Side-chain substitutions in a minibinder directed at aspartate aminotransferase

The target was a mitochondrial-like aspartate aminotransferase from Deuterostomia, possibly a single domain of it, with the sequence: MYSNPPLNGARIASIILNTPDLRKEWLVEVKGMADRIIGMRTQLVSNLKKEGSSHNWQHITDQIGMFCFTGLKPEQVERLTKEFSIYMTKDGRISMAGVTSGNVGYLAHAIHQVTK

The starting minibinder, which served as the first reference, had the sequence: SNPYLEYKKSIKEAKYKKLDKLDNFLKSPGSSVSEKDRKKVINLLKELIQILANNGSSDEIESIVEKIFDIAKGFSPDEALAVLEFIRFAILV

Folding the sequences together gives this model.
Amino acid sequence: MYSNPPLNGARIASIILNTPDLRKEWLVEVKGMADRIIGMRTQLVSNLKKEGSSHNWQHITDQIGMFCFTGLKPEQVERLTKEFSIYMTKDGRISMAGVTSGNVGYLAHAIHQVTK
Amino acid sequence: SNPYLEYKKSIKEAKYKKLDKLDNFLKSPGSSVSEKDRKKVINLLKELIQILANNGSSDEIESIVEKIFDIAKGFSPDEALAVLEFIRFAILV
Repeated sequence: MYSNPPLNGARIASIILNTPDLRKEWLVEVKGMADRIIGMRTQLVSNLKKEGSSHNWQHITDQIGMFCFTGLKPEQVERLTKEFSIYMTKDGRISMAGVTSGNVGYLAHAIHQVTK
Repeated sequence: SNPYLEYKKSIKEAKYKKLDKLDNFLKSPGSSVSEKDRKKVINLLKELIQILANNGSSDEIESIVEKIFDIAKGFSPDEALAVLEFIRFAILV
């Protein structure tokens, strides 16, 4: 699944599509990655509530996909980088691919500190 | 709020933009994909985008993706890869 895009990657893709069990497994794995991301969004919002945040973070769990729109203002994004070494895109999005059970608490703490 | 609505629009636009790139690839010279199959796959991929945007069930996602697979299994290796990469992008992004 995870690969550089060589000529072999294209042949593997063809084999997957033409092998019913493999294409089923491929989709299960992709959905599993999506489910992990959904779980981290839920955990992030839960931790923000535990931090005592008074803001509405429902948009975090309403989103799907790898990137999370935080709604943070540019000044708050700058503080996350400067004070917490948390990096976002220019428009205030963070990759959920890098959020784990081990760091989601730190992320929630940092977001609360810059939004309280 | 307006910033969240703008973000939702930008994600949907990004998916449609990437779909346009796939469509152009599938109709390029040397493609093995018939016009009929290309139009079918592109329309099914549009349906997938809508199902995902509406928080569609795992069964809905599986059903539409299997229809796409049934058509795309006859594609060349490069075309098969492009279709798989798009489906992965659409589900994960």

All structures were predicted, and every judgement of binding was computed from their interfaces rather than measured.

The first step, P77V in helix 4 of the binder, gave a poorer predicted binder and was discarded. Valine lay against target A10 and S14 just as proline had, but nearby binder A80 lost contact with target A13 and L17. The rigid proline ring may have helped to seat this end of the helix.

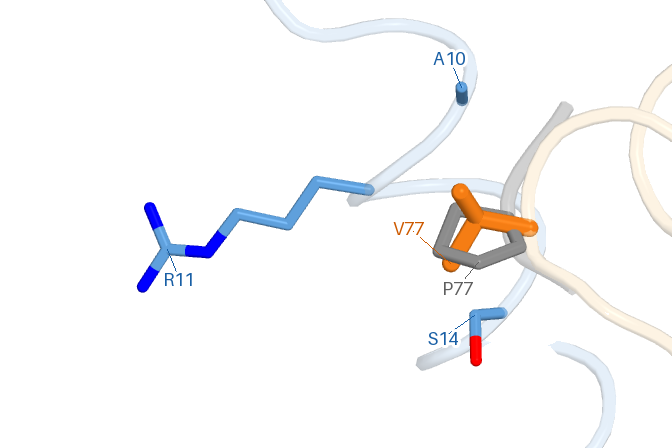
Binder substitution P77V beside target A10, R11 and S14, with the old side chain in gray, the new one in orange and target residues in blue. These views use one predicted model apiece and draw its polar contacts as dashes; a bond that most other predictions lack is treated as absent in the text.

S63A, in binder helix 3, left predicted binding essentially unchanged. Neither serine nor alanine made a steady contact with the target, so removing the hydroxyl apparently cost the interface nothing. The reference kept its serine.

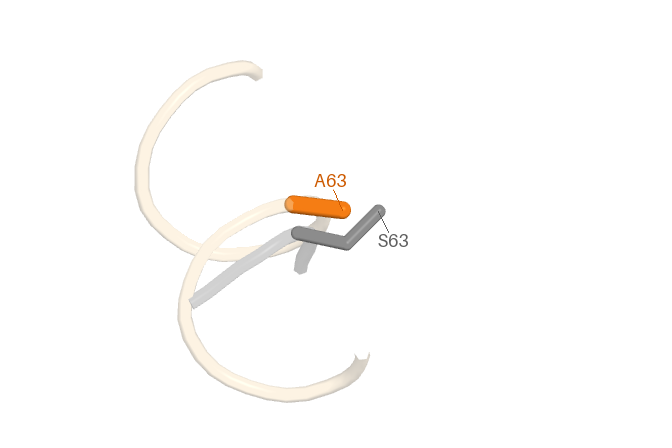
Binder substitution S63A, with no target residue close enough to be drawn.

A80Y, in helix 4, produced a large predicted loss. The binder's alanine had fitted against target A13, S14 and L17, whereas the tyrosine variant could not be placed on the target with confidence. An aromatic ring was probably too bulky for a site where the helices approached so closely.

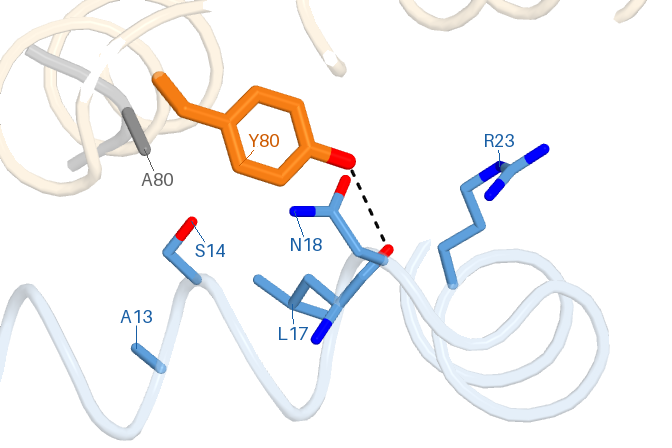
Binder substitution A80Y with target A13, S14, L17, N18 and R23.

Combining P3M in helix 1 with V65W in helix 3 gave a much poorer predicted binder. Methionine gave up the proline's contact with target F69. Tryptophan retained the valine's contact with target L27 and reached target R23, but binder S58 lost its hydrogen bond to target K31, and binder E62 parted from target L27. This step alone could not apportion the loss between the substitutions.

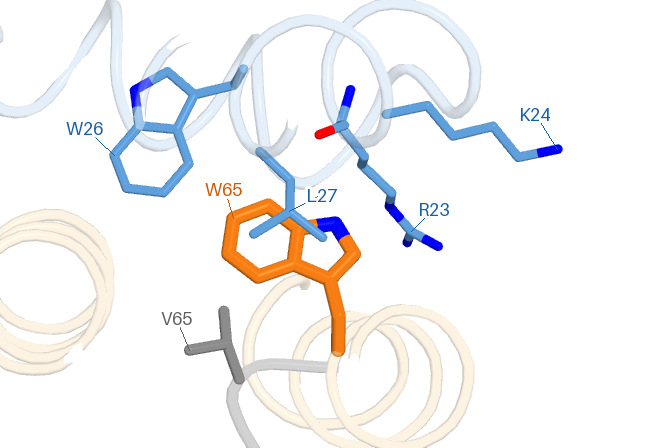
Binder substitution V65W with target R23, K24, W26 and L27.

The pair A72L and A80I underperformed in silico. Leucine in helix 3 rested on target L17, which alanine had only grazed, and isoleucine retained the contacts with target A13, S14 and L17. However, binder K73 lost its hold on target L17 and N18, and the salt bridge from binder E66 to target R23 disappeared. Together, the larger side chains may have crowded the region around target L17.

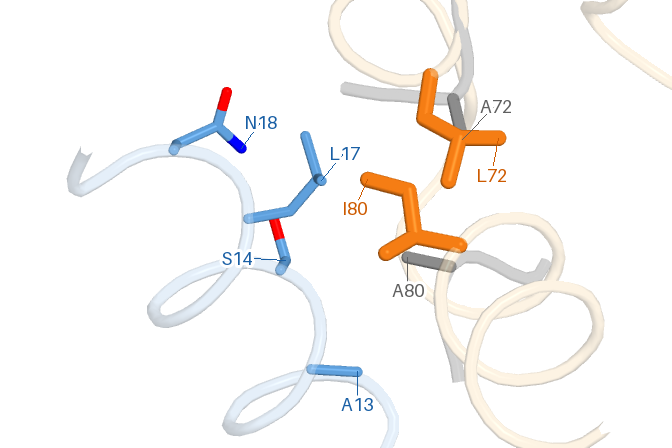
Binder substitutions A80I and A72L with target A13, S14, L17 and N18.

L92H, at the end of helix 4, brought a predicted loss. The binder's leucine had nestled among target V30, M33, A34 and M66, with its backbone hydrogen-bonded to that of M66. Histidine preserved this bond and added one to the V30 backbone, but no longer packed against V30 or A34. A polar ring seemed a poor match for this hydrophobic patch.

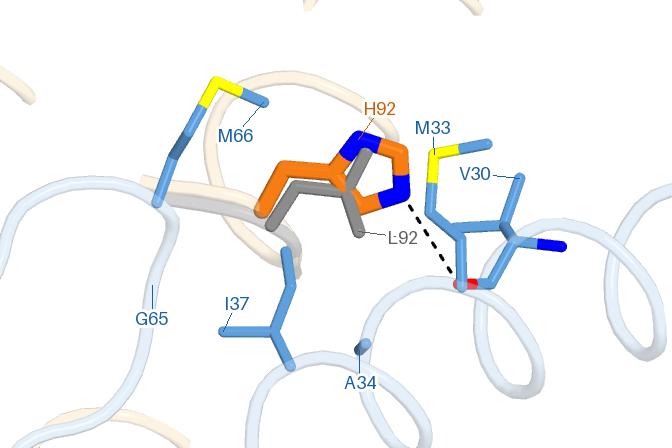
Binder substitution L92H with target V30, M33, A34, I37, G65 and M66.

With E66D in helix 3 and R88L in helix 4, the design was a poorer predicted binder. The shorter aspartate scarcely reached target R23, with which glutamate had formed a salt bridge. Leucine, like arginine, lay against target W26 and V30, although binder L92 lost contact with V30. The broken salt bridge was a plausible cause, but neither substitution was tested alone.

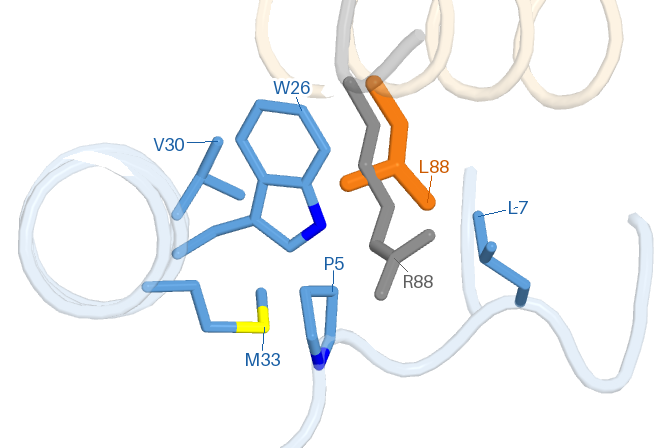
Binder substitution R88L with target P5, L7, W26, V30 and M33.

L92G underperformed the reference in silico. The binder's backbone hydrogen bond to target M66 survived, but all side-chain packing against target V30, M33, A34 and M66 vanished. Taken with the histidine variant, this suggested that the backbone bond could not make up for a poorly filled patch.

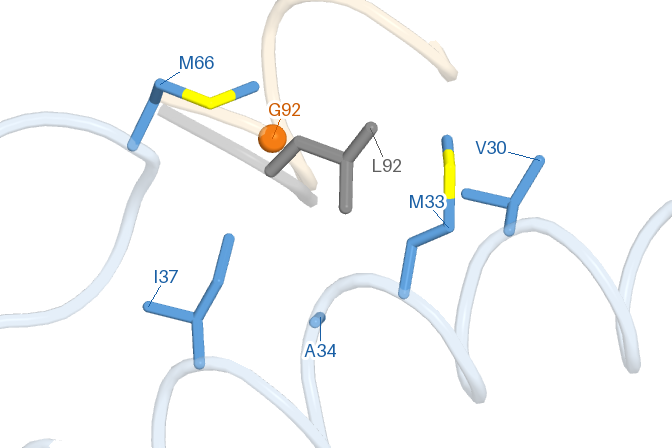
Binder substitution L92G with target V30, M33, A34, I37 and M66.

I11L in helix 1, together with F69W in helix 3, led to a predicted loss. Binder position 11 remained marginal, brushing target I64 instead of R93. Tryptophan kept the phenylalanine's contacts with target L17, R23 and W26 and extended to L27, while binder A80 drew away from target A13 and L17. The larger ring may have displaced neighbouring parts of the interface.

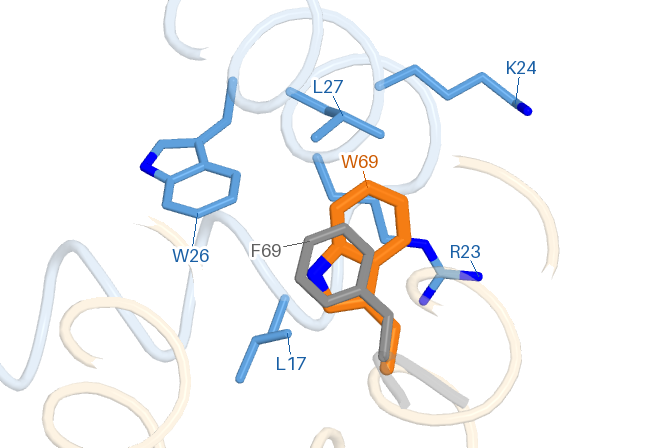
Binder substitution F69W with target L17, R23, K24, W26 and L27.

On its own, F69W also gave a poorer predicted binder, so I11L was not required for a loss. Tryptophan again added target L27 to its partners, and binder E62 and E66 gained salt bridges to target K24. These contacts did not explain the outcome, and showed that a more extensive interface need not fare better.

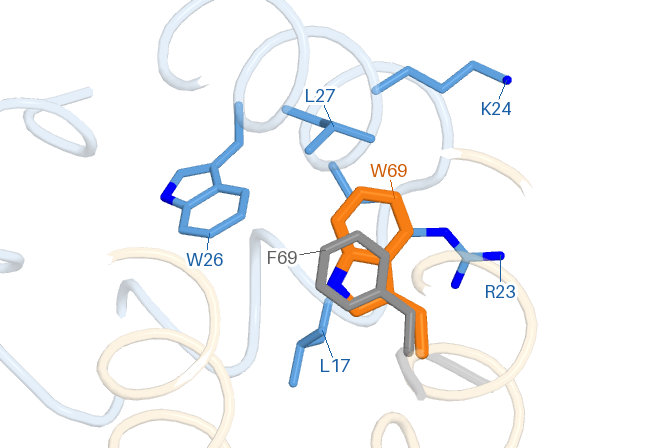
Binder substitution F69W, made alone, with target L17, R23, K24, W26 and L27.

V65W without P3M underperformed in silico, though less severely than the pair had. Tryptophan spread from target L27 onto R23 and W26. Meanwhile, binder F69 lost target W26, binder D70 lost its salt bridge to target R23, and binder K73 lost target L17. The indole appeared to gain its contacts at the expense of its neighbours in helix 3.

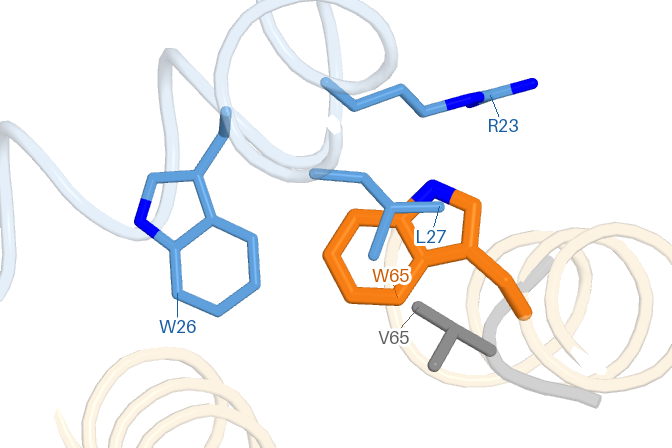
Binder substitution V65W with target R23, W26 and L27.

A14R in helix 1, with N55R in the loop before helix 3, yielded a predicted gain, and this design became the reference. Binder N55 had only skimmed target I64, whereas arginine lay against target D62 and hydrogen-bonded to the backbone of T61 and D62. Binder R14, replacing an alanine with no steady contact, sat near the like charge of target R93. The long reach and hydrogen-bond donors of R55 offered the likelier explanation, although the substitutions were not separated.

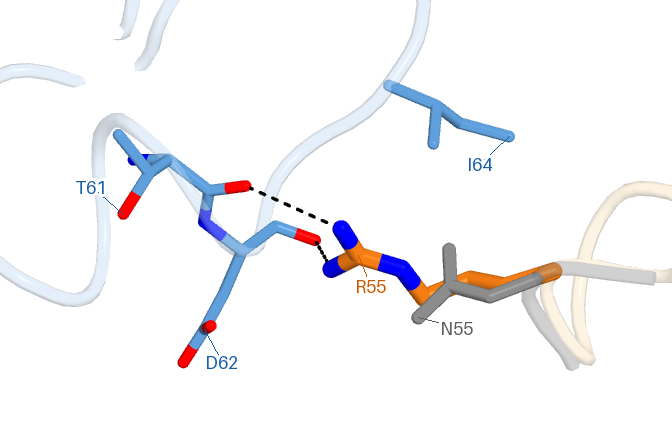
Binder substitution N55R with target T61, D62 and I64.

E62K and F69V, both in helix 3, performed about as well as the new reference in silico and were not retained. Lysine lay against target L27 and K31, and the smaller valine still met target L17, R23 and W26. Binder D59 gained a salt bridge to target K31 and binder S58 a hydrogen bond to target D35, while binder E66 lost its bridge to target R23 and binder R55 its hydrogen bond to target D62. Gains and losses may have cancelled.

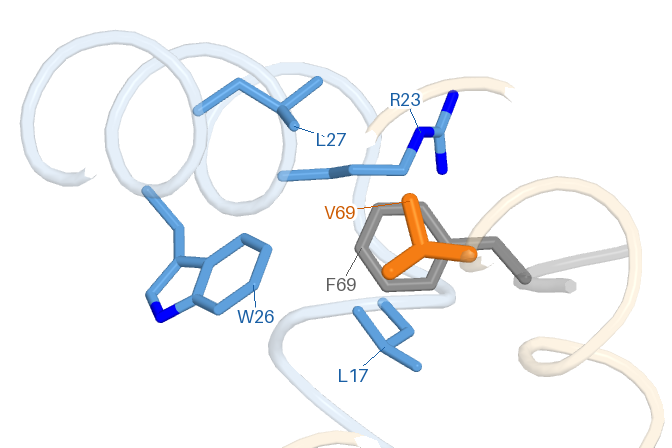
Binder substitution F69V with target L17, R23, W26 and L27.

F69K with D70S caused a large predicted loss. The binder's lysine kept the phenylalanine's partners and hydrogen-bonded to the backbone of target R23, but serine abandoned the aspartate's salt bridge to that residue. Placing a positive charge in a largely hydrophobic site beside an arginine, while removing a compensating acid, was probably unfavourable, though the share of each was unknown.

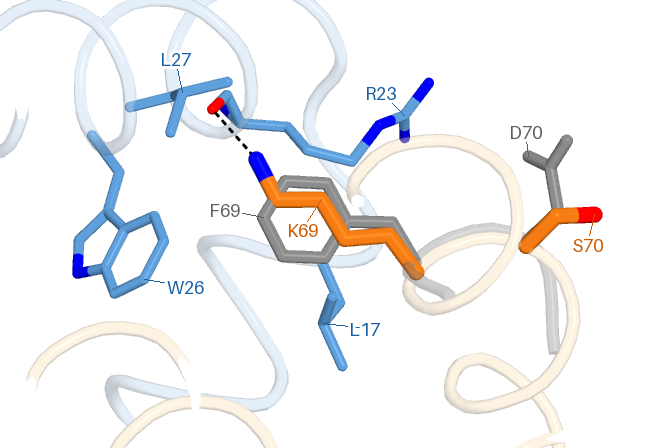
Binder substitutions F69K and D70S with target L17, R23, W26 and L27.

The L92W variant was a far poorer predicted binder. Like histidine, tryptophan touched target M33 and M66 and hydrogen-bonded to the backbones of V30 and M66, but lacked the leucine's packing against V30 and A34. Since glycine and both rings had fared worse, the patch seemed to need an aliphatic side chain of matching shape.

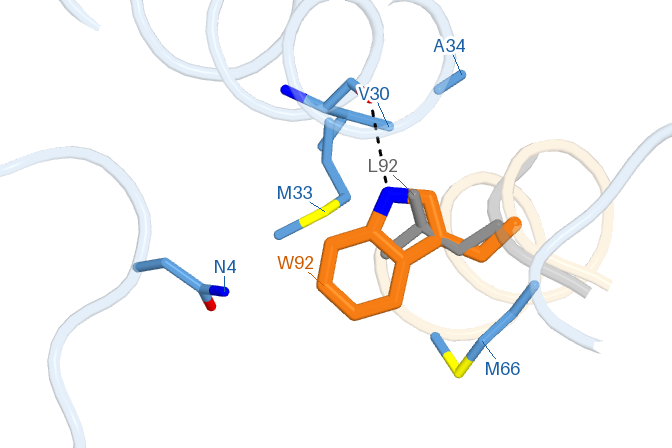
Binder substitution L92W with target N4, V30, M33, A34 and M66.

F86M, in helix 4, outperformed the reference in silico and was carried forward with A14R and N55R. Neither phenylalanine nor methionine contacted the target steadily, and binder A80 lost contact with target L17, so the contacts did not account for the gain. An indirect effect through the binder's own packing was possible.

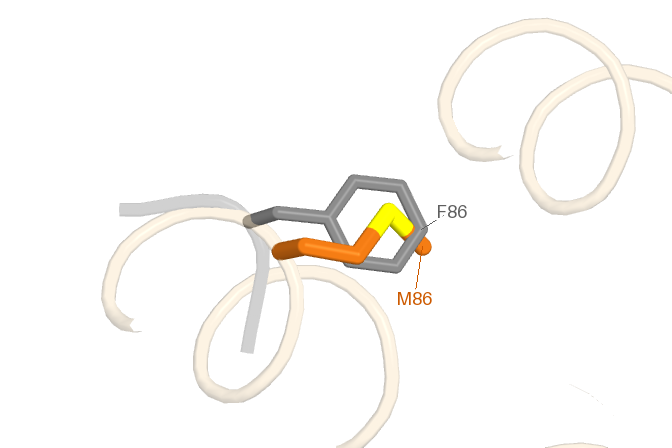
Binder substitution F86M, with no target residue close enough to be drawn.

D78K in helix 4, with V93N at the binder's C-terminus, resulted in a predicted loss. Position 78 only grazed target A10 with either charge. Valine had lightly touched target I64, G65, M66 and F67, and asparagine did the same except at F67. Such faint contacts offered little explanation.

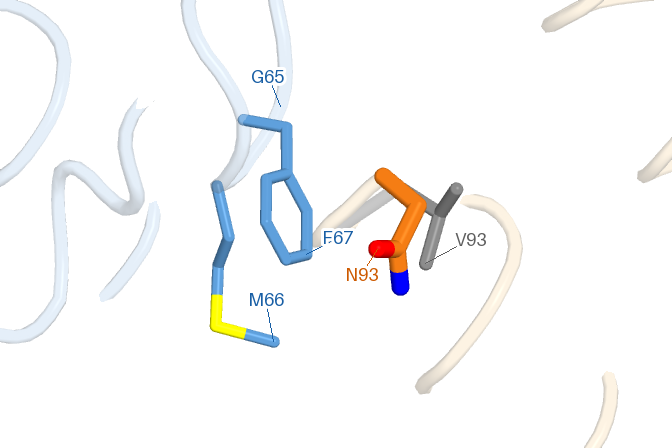
Binder substitution V93N with target G65, M66 and F67.

E35D, in binder helix 2, made no appreciable difference to predicted binding and was not adopted. The substitution conserved the charge, and neither side chain had a steady partner on the target.

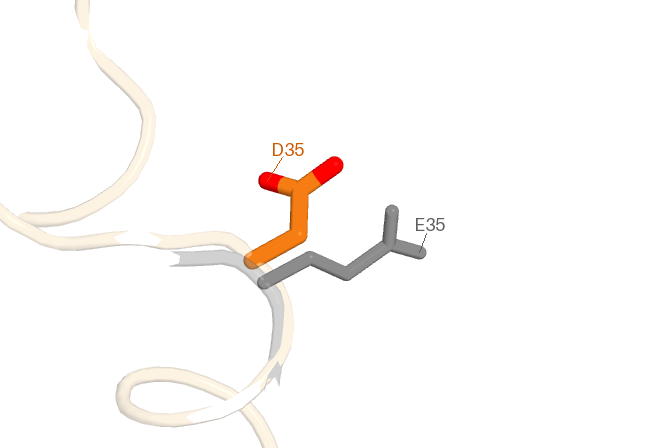
Binder substitution E35D, with no target residue close enough to be drawn.

V93N alone underperformed by a wide margin in silico, so D78K had not been needed for the earlier loss and may have softened it. Again, the binder's light touch on target F67 disappeared. A polar amide might suit this mostly nonpolar stretch poorly, but the contacts did not explain the size of the effect.

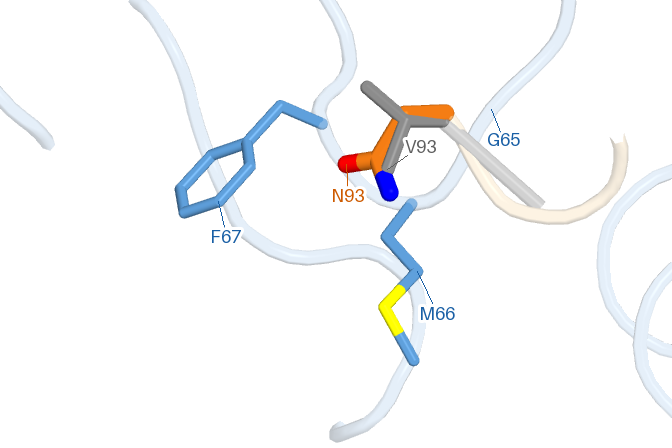
Binder substitution V93N, made alone, with target G65, M66 and F67.

The best design carried A14R, N55R and F86M. It was a far better predicted binder than the starting design, and its interface was modelled with confidence. Its sequence was: SNPYLEYKKSIKERKYKKLDKLDNFLKSPGSSVSEKDRKKVINLLKELIQILANRGSSDEIESIVEKIFDIAKGFSPDEALAVLEMIRFAILV

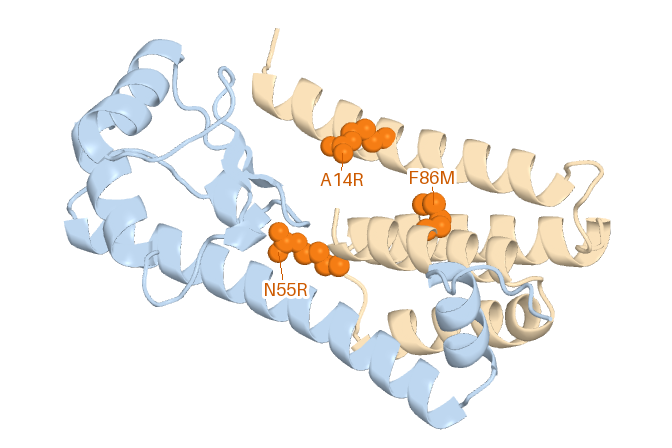
The whole final complex, with the target in pale blue, the binder in pale orange and side chains that differ from the start as orange spheres.

Overall, the predictions favoured a closely fitted hydrophobic face on binder helix 4, with proline at 77 and a small alanine at 80 against target A10 to S14, and leucine at 92 against target V30, M33, A34 and M66. Binder L81, L84, I87 and I91 completed this face, and binder Y4 and Y7 met the target around F69, but these positions were never varied. Valine was preferred to asparagine at binder position 93, and methionine to phenylalanine at 86, for reasons that remained unclear.

On binder helix 3, the predictions favoured moderately sized hydrophobic residues near target L17, W26 and L27: valine at 65 and phenylalanine at 69, where valine was also tolerated alongside E62K. At the polar margins, they favoured designs with binder E66 and D70 facing target R23 and with arginine at 55 reaching the backbone of target T61 and D62, although each was tested only in a pair. The substitutions to avoid, by these predictions, were tryptophan at binder positions 65, 69 or 92, bulk at 80, lysine at 69 combined with loss of the acid at 70, and glycine or histidine at 92.